Substitutions in a minibinder against Hyperthermus butylicus QueE

The target is 7-carboxy-7-deazaguanine synthase (QueE) from Hyperthermus butylicus.

Target sequence: MSRSARRKTSALNTVLRVVEVFASIQGEGPFTGTYSVFVRLAGCNLRCPFCDTRYAWSLEAGKPLGVEELVEEIARYEPSLVVITGGEPLLQRHPLNSLVEGLESLGLRVQLETNGILPAPARDEQLWRVYHVVSPKDVPVRVPGAKLHPSWVDYARATGRAWFKFLVANEQHVREVAEYVAKLGIPRSRVYIMPLTPEKLDMKELLELHSRIASLAVKWRLNFSPRLHLLVQLP

Starting binder sequence: SDEFKKRFEEVVEKMYELIRRYEETGDEKYLEEALRLAEEAVRLARESGDPELISEALNLLAIVLFLLGRFEEADRVLEEAMKIWEEH

Modelled complex:
């Protein structure tokens, strides 16, 4: 590739469509409890009926931000973790790799949240070195077209930097998850089950659901993920 | 049905490779070819009559449309895929 073409490509790919940037606690998965800065990217390739971030579905929900400017903004929070989420962040893969490069140059730890439909990172991508929490939507909730790309299992096995998180409402869902991960060869140590929370639960109902799913996690020997930010009323 | 699945998988693999090349180069010609393959995947899936293949193909088409900036079309495709889910 010529020097001119390469420079033009980089400039075109240094912008991300960002819905919001905010500090909070990572409430889900293996890094639960960590002081984090969240970067919510616009656009999603799914329309899950249970999605609690529907405002990020459209790319138009995001403002264009330069990657360098975004890195500086994130750094000012002094985060212990940078959580890249969305919609589906991998729809903006090229500028996302640039963002990861910038964050890693400052020694910031990065976690990506993805529905796993687009392939796992290649070895030559900056995303290869960050942590990933993959939330498949084909089991048990069966969102159409939400087939997990098989490269995520290979990636998890090769790197140890991916975990799989499943929304469940009941024991039948947990059984389906257990069968699914066994079939794919995903070890239990990489699997989290998390309460599928309806839009309107009061705190008592939310706690009861958490207790029920946590008990199922113990029964089925799977990791439990809370939705801690909901329990402590943080964004 | 196994023959449809094998052909479908081959088209899908080529499509992902083209998306990867687009991500590496920024050259939209790779997305234009990926679009052709995504449309072929939809045709193959519909000919199979398999709702799971149809919804998968529609999701892949939506991804390519999203990358091309054709967001209203991507939304319509995702709504069609959700209708299959509701009927299922």
């Amino acid at each position: 590739m010529s020097r001119s073409a390469r420079r033009k490509t980089s400039a075109l790919n240094t912008v991300l469509r960002v819905v919001e940037v905010f500090a909070s606690i990572q409430g889900e998965g293996p890094f639960t409890g960590t002081y984090s800065v969240f970067v919510r990217l616009a656009g999603c390739n799914l329309r899950c009926p249970f999605c609690d971030t529907r405002y990020a579905w459209s790319l138009e929900a995001g403002k264009p931000l330069g990657v360098e400017e975004l890195v500086e903004e994130i750094a000012r929070y002094e985060p212990s973790l940078v959580v890249i989420t969305g919609g589906e962040p991998l729809l903006q893969r090229h500028p996302l790799n640039s963002l990861v490069e910038g964050l890693e140059s400052l020694g910031l730890r990065v976690q990506l949240e993805t529905n796993g439909i687009l392939p796992a990172p290649a070895r030559d991508e900056q995303l290869w070195r960050v942590y990933h929490v993959v939330s498949p939507k084909d089991v048990p909730v069966r969102v159409p077209g939400a087939k997990l790309h098989p490269s995520w299992v290979d990636y998890a096995r090769a790197t140890g930097r991916a975990w799989f998180k499943f929304l469940v409402a009941n024991e039948q869902h947990v059984r389906e998850v257990a069968e699914y991960v066994a079939k794919l060869g995903i070890p239990r140590s990489r699997v989290y089950i998390m309460p599928l929370t309806p839009e309107k639960l009061d705190m008592k109902e939310l706690l009861e659901l958490h207790s029920r799913i946590a008990s199922l996690a113990v029964k089925w020997r799977l990791n439990f993920s809370p939705r801690l930010h909901l329990l402590v009323q943080l964004p | 049905s196994d023959e449809f699945k094998k052909r479908f998988e081959e088209v899908v693999e080529k499509m992902y490779e083209l998306i990867r090349r687009y991500e590496e180069t920024g050259d939209e010609k790779y997305l234009e070819e990926a679009l052709r393959l995504a449309e072929e995947a939809v045709r193959l899936a519909r000919e199979s009559g398999d709702p799971e293949l149809i919804s998968e193909a529609l999701n892949l088409l939506a991804i390519v449309l999203f990358l091309l900036g054709r967001f209203e079309e991507a939304d319509r495709v995702l709504e069609e895929a959700m209708k299959i889910w509701e009927e299922h």

All structures and binding outcomes described here are computational predictions, and none comes from an assay.

1. Our model estimates that Glu13→Arg + Tyr16→Glu + Met82→Leu greatly diminishes binding. In binder helix 1, Tyr16 hydrogen-bonds to the backbone of target Ile117 and rests against target Pro119 and His149. Glu16 trades these contacts for a salt bridge with target Lys147, while binder position 13 makes no lasting contact in either form. In helix 4, Leu82 keeps the methionine's contact with target Arg47 but leaves target Pro144 for Pro49 and Trp57. The binder also shifts, and its Asn59 loses a hydrogen bond to the backbone of target Asn45. Losses at both 16 and 82 may contribute. The starting design remains the parent sequence, the best so far, on which the next variant is built.

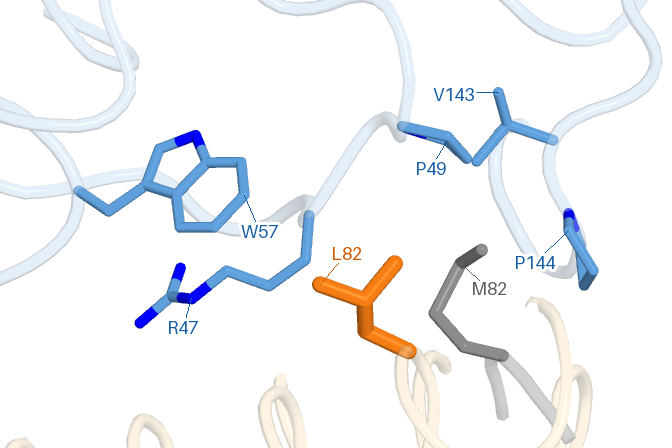
Binder Met82→Leu beside target Arg47, Pro49, Trp57 and Pro144, with the old side chain gray, the new one orange and target residues blue. These views use one predicted model apiece and draw its polar contacts as dashes; the discussion ignores those that don't recur across predictions.

2. Once Glu13→Arg + Tyr16→Glu + Phe71→Trp is made, the predicted interaction with the target is weakened. Neither Arg13 nor Glu16 of the binder holds a stable contact, and Trp71 in helix 4 lies against target Leu59 as the phenylalanine does. The binder again moves, with its Asn59 hydrogen bond passing from the backbone of target Asn45 to that of Pro144. The larger ring apparently does not make up for the missing tyrosine contacts, and the parent sequence is kept.

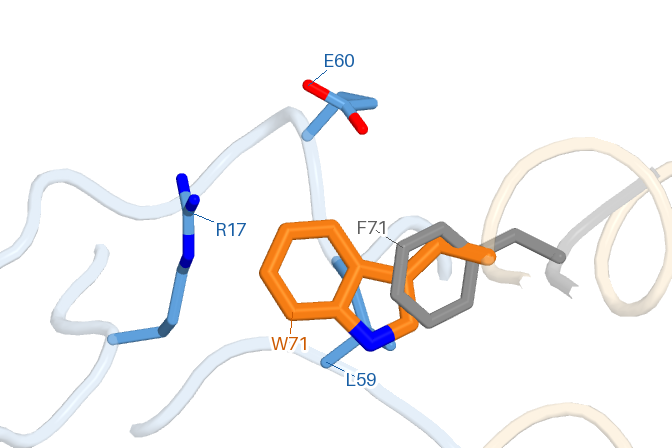
Binder Phe71→Trp with target Arg17, Leu59 and Glu60.

3. In the variant Glu13→Arg + Tyr16→Glu + Glu56→Tyr, predicted binding is roughly preserved. Binder Glu16 hydrogen-bonds to target His149, and Arg13 stays off the interface. In helix 3, Tyr56 lies against target Lys147, as the glutamate does. An aromatic ring can cover more of a lysine's hydrocarbon stem, which may offset a cost at binder position 16, although the effects are not separated here. None of these substitutions is carried forward.

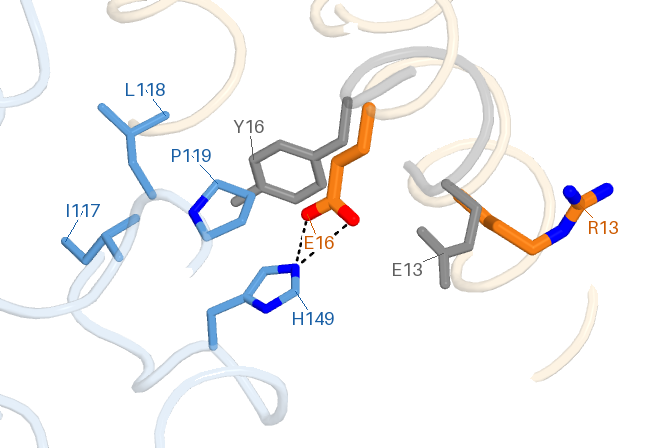
Binder Tyr16→Glu + Glu13→Arg with target Ile117, Leu118, Pro119 and His149.

4. Per the model, Glu52→Asp + Met82→Trp does not appreciably alter affinity. Binder position 52, in helix 3, has no consistent partner with either acid. Trp82 keeps target Pro144 and exchanges target Arg47 for Pro49, but nearby binder Trp85 loses both that proline and its hydrogen bond to the backbone of target Arg142. New hydrogen bonds appear elsewhere, to target Arg7 and Asn45. Gains and losses plausibly cancel, and the parent sequence stands.

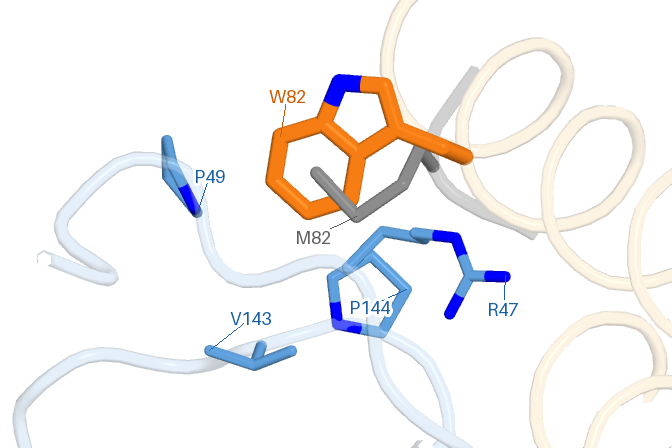
Binder Met82→Trp with target Arg47, Pro49, Val143 and Pro144.

5. Compared with the parent sequence, Glu13→Arg + Tyr16→Glu + Met82→Trp produces slightly looser predicted binding. Binder Glu16 offers only a hydrogen bond to target His149 in place of the tyrosine's contacts, and Arg13 has no stable partner. Trp82 meets target Arg47, Pro49 and Pro144 and hydrogen-bonds to the Arg47 backbone. Binder Trp85 suffers the same losses as in variant 4, suggesting that two tryptophans one helical turn apart compete for space. The variant is set aside.

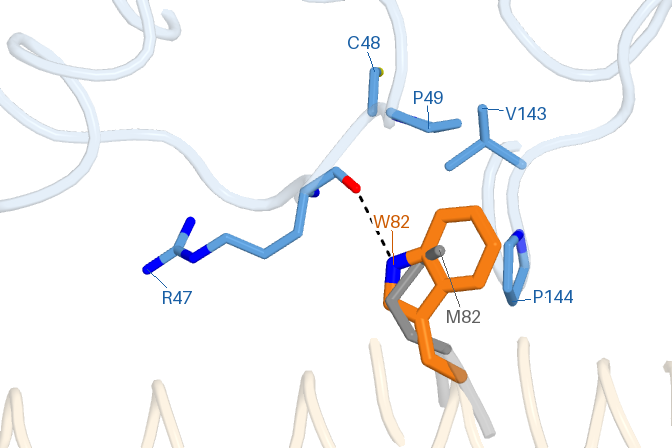
Binder Met82→Trp with target Arg47, Cys48, Pro49 and Pro144.

6. The Glu56→Tyr + Trp85→Tyr variant is predicted to associate with the target more readily than the parent sequence. Binder Tyr56 retains the contact with target Lys147. Tyr85 still rests on target Arg142 and Pro144, but gives up target Pro49, Val143 and the hydrogen bond to the Arg142 backbone. Binder Asn59 gains a hydrogen bond to target Asn45. The reduced contact at position 85 does not itself explain the gain. A benefit from Tyr56 would agree with variant 3, but neither substitution is tested alone. Both enter the new parent sequence.

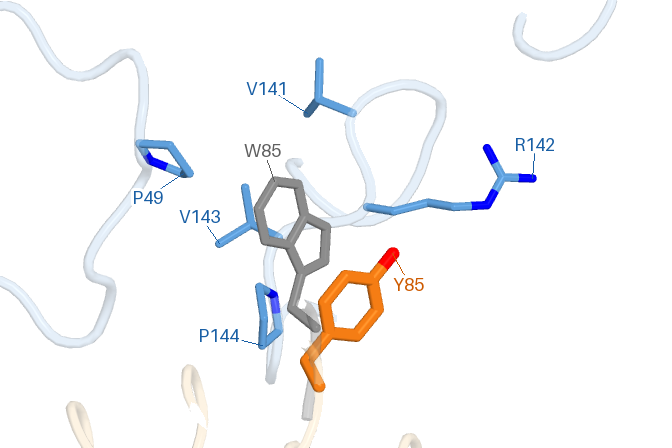
Binder Trp85→Tyr with target Pro49, Arg142, Val143 and Pro144.

7. Our model estimates that Glu13→Arg + Tyr16→Glu + Tyr56→Glu diminishes binding. In this parent sequence, Tyr16 bonds to the backbone of target Ile117 and touches target Leu118, Pro119 and His149, whereas Glu16 makes only a hydrogen bond to His149. The restored binder Glu56 merely grazes target Gly145 and Lys147, and Arg13 again finds no partner. Replacing both rings with carboxylates probably leaves these target loops less well covered. The parent sequence is unchanged.

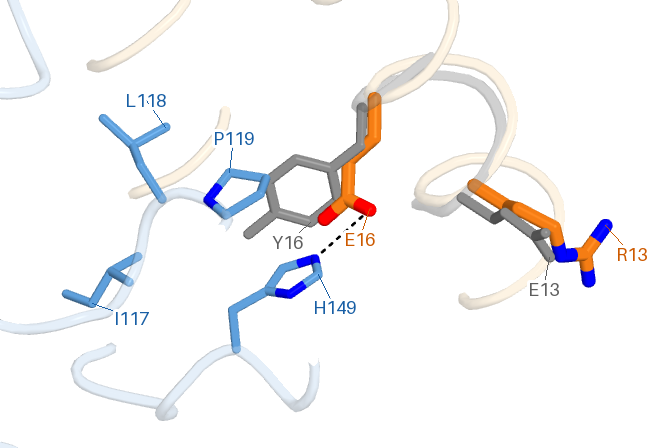
Binder Tyr16→Glu + Glu13→Arg near target Ile117, Leu118, Pro119 and His149.

8. Once Glu23→Tyr is made, the modelled interaction is undermined. Glu23, in binder helix 1, lies against target Arg93 and hydrogen-bonds through its backbone to target His94. Tyr23 keeps both contacts and adds a hydrogen bond to the backbone of target Leu90, while binder Phe71 gains target Arg17. The contacts alone therefore do not account for the decline. One likely cause is the removal of a negative charge beside target Arg93, with which Glu23 forms a salt bridge in the starting design. Glu23 is retained.

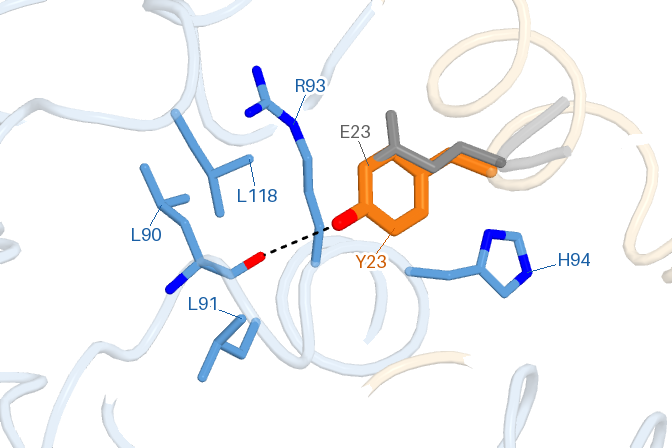
Binder Glu23→Tyr with target Leu90, Leu91, Arg93 and His94.

9. In the variant Glu28→Lys + Arg70→Asp, computed binding is essentially preserved. Glu28, in binder helix 2, forms a salt bridge with target Lys8, while Lys28 has no lasting contact. Binder position 70 sits in a loop and does not engage the target with either charge. The binder shifts, and its Met82 loses target Pro49. The salt bridge appears dispensable, as solvent-exposed ion pairs often are. The variant is not adopted.

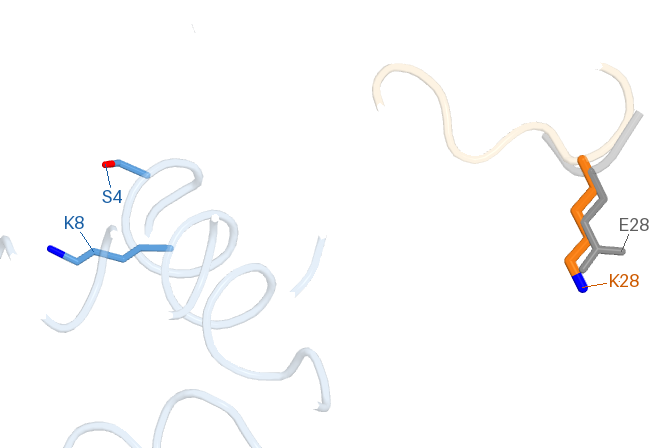
Binder Glu28→Lys with target Ser4 and Lys8.

10. Per the model, Glu52→Asp + Ala62→Asn + Phe66→Leu + Phe71→Trp + Met82→Trp slightly boosts affinity. In binder helix 3, Asn62 hydrogen-bonds to the backbone of target Asn45, where alanine has no stable contact. Leu66 keeps target Leu91 and exchanges target Cys44 and Leu59 for Asn45, and Asp52 stays off the interface. In helix 4, Trp71 preserves the contacts with target Leu59 and Glu60, while Trp82 covers target Pro49 and Pro144 without the methionine's contact with Arg47. Binder Leu67 takes over from Ile63 against target Leu91, and binder Leu78 loses target Asn45. Pairing an amide side chain with the target backbone is a plausible source of the small gain, but no single substitution can be credited. All five pass into the parent sequence.

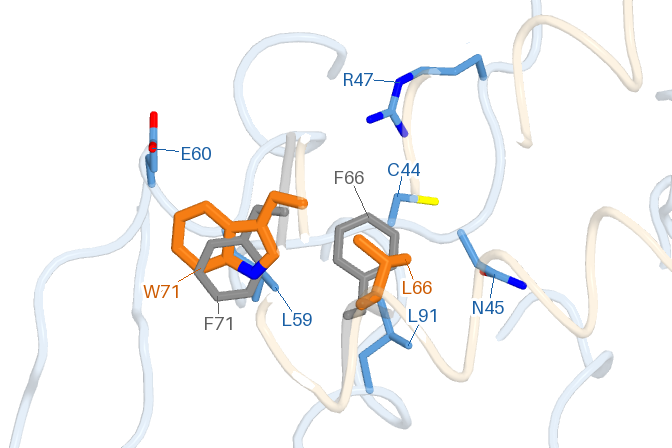
Binder Phe66→Leu + Phe71→Trp with target Cys44, Asn45, Leu59, Glu60 and Leu91.

11. Compared with the parent sequence, Arg70→Asp produces about equivalent predicted binding. Neither side chain at this binder loop position holds on to the target. Elsewhere, binder Thr25 gains a backbone-to-backbone hydrogen bond with target Lys8, and binder Leu67 loses target Leu91. Together with variant 9, this suggests that the charge at position 70 matters little. Arg70 stays.

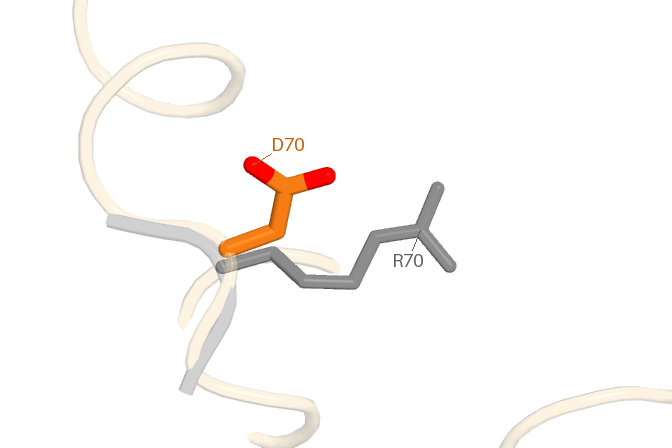
Binder Arg70→Asp, with no target residue near enough to be drawn.

12. The Ala81→Val variant is expected to associate about as readily as the parent sequence. Ala81, in binder helix 4, only brushes target Pro144, and the larger valine sits against it. Binder Asn59 gains a hydrogen bond to that proline's backbone, but binder Ser55 loses contact with it. The salt bridge from binder Glu23 to target Arg93 and the contact from binder Leu67 to target Leu91 also lapse. Added bulk seems to redistribute contacts without net benefit, and Ala81 is kept.

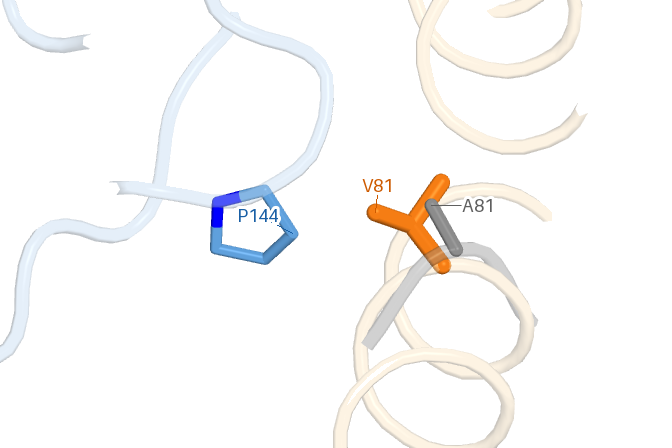
Binder Ala81→Val with target Pro144.

13. Our model estimates that Tyr16→Leu + Glu28→Lys boosts binding. Binder Leu16 keeps the contact with target Pro119 but loses target His149 and the hydrogen bond to the Ile117 backbone. Lys28 gives up the salt bridge to target Lys8. No new contact explains the improvement. Glu28→Lys is part of the neutral variant 9, which points tentatively to the leucine, although the background differs. Read alongside the Glu16 variants, the result suggests that nonpolar contact with target Pro119 matters more than the tyrosine's hydrogen bond. Both substitutions join the parent sequence.

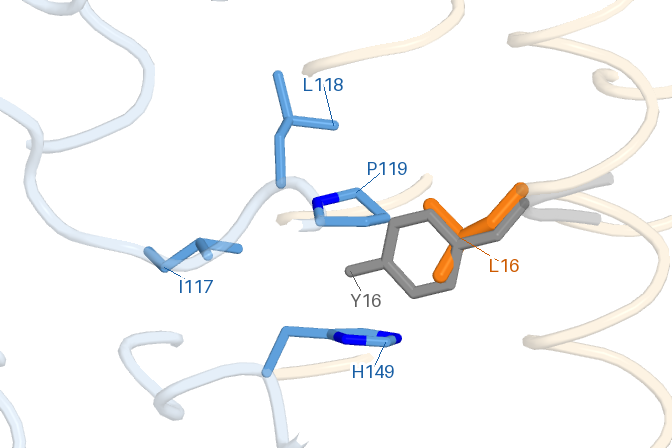
Binder Tyr16→Leu with target Ile117, Leu118, Pro119 and His149.

14. Once Leu78→Trp + Tyr85→Glu is made, the predicted interaction is severely weakened. Leu78, in binder helix 4, touches target Arg47, and Trp78 extends to target Leu46, Val143 and Pro144 as well. Glu85 keeps the tyrosine's contact with target Pro144 and adds a salt bridge with target Arg142. Binder Arg20 pairs with target Glu125 but also approaches the like charge of target Arg93. Meanwhile, binder Ser55 loses target Pro144, and binder Asn59 loses its hydrogen bond to the backbone of target Gly145. The bulky indole may pry this target loop away from helix 3, or the loss of the ring at 85 may be costly, and the variant cannot distinguish the two. Neither substitution is kept.

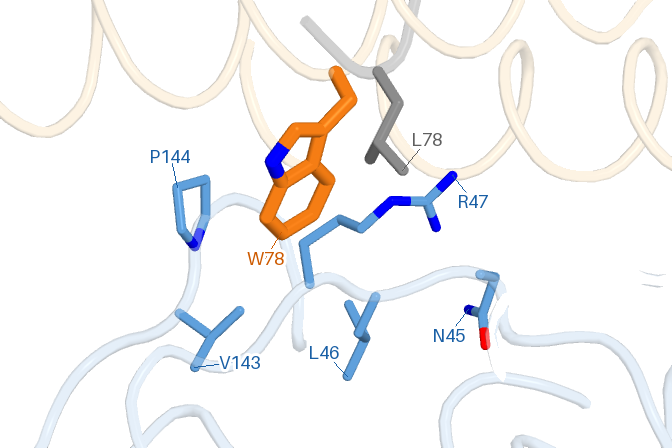
Binder Leu78→Trp with target Leu46, Arg47, Val143 and Pro144.

The best design overall is variant 13, which has a confidently modelled interface and is predicted to bind far better than the starting design. It carries Tyr16→Leu + Glu28→Lys + Glu52→Asp + Glu56→Tyr + Ala62→Asn + Phe66→Leu + Phe71→Trp + Met82→Trp + Trp85→Tyr.

Final binder sequence: SDEFKKRFEEVVEKMLELIRRYEETGDKKYLEEALRLAEEAVRLARESGDPDLISYALNLLNIVLLLLGRWEEADRVLEEAWKIYEEH

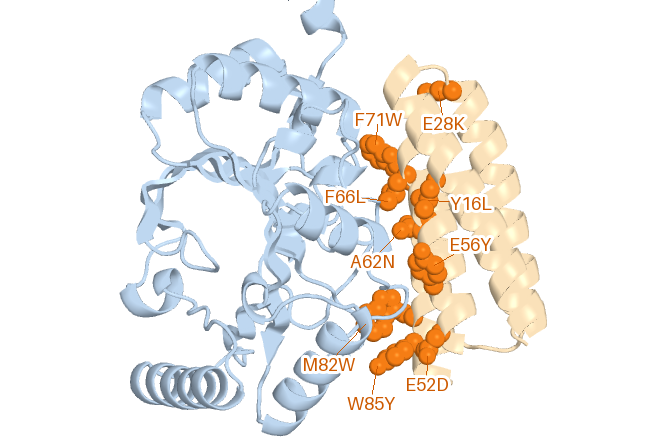
The whole final complex, with the target pale blue, the binder pale orange and side chains that differ from the start as orange spheres.

The predictions favor a binder that meets this target with helices 1, 3 and 4, combining nonpolar contacts with hydrogen bonds to loop backbones. On helix 1, they favor leucine at 16 against target Pro119 and glutamate at 23 beside target Arg93, with binder Arg20 pairing with target Asp124. On helix 3, the favored design places Ser55 against target Pro144 and Tyr56 along target Lys147. Its asparagines at 59 and 62 bond to the backbones of target Gly145 and Asn45, and its aliphatic residues at 63 and 66 cover target Leu91. On helix 4, Trp71 meets target Leu59 and Glu60, Asp75 and Leu78 engage target Arg47, and Trp82 and Tyr85 gather around target Pro144, with Trp82 also reaching target Pro49. Several of these binder positions are never varied and others change only in groups, so their individual value is inferred.

Binder positions 28, 52 and 70 appear tolerant, and valine at 81 brings no predicted gain. The predictions disfavor tyrosine in place of the acid at 23, most combinations with glutamate at 16 (especially the one with leucine at 82), and tryptophan at 78 together with glutamate at 85. They give little reward for added contacts that displace existing charge pairs or backbone hydrogen bonds.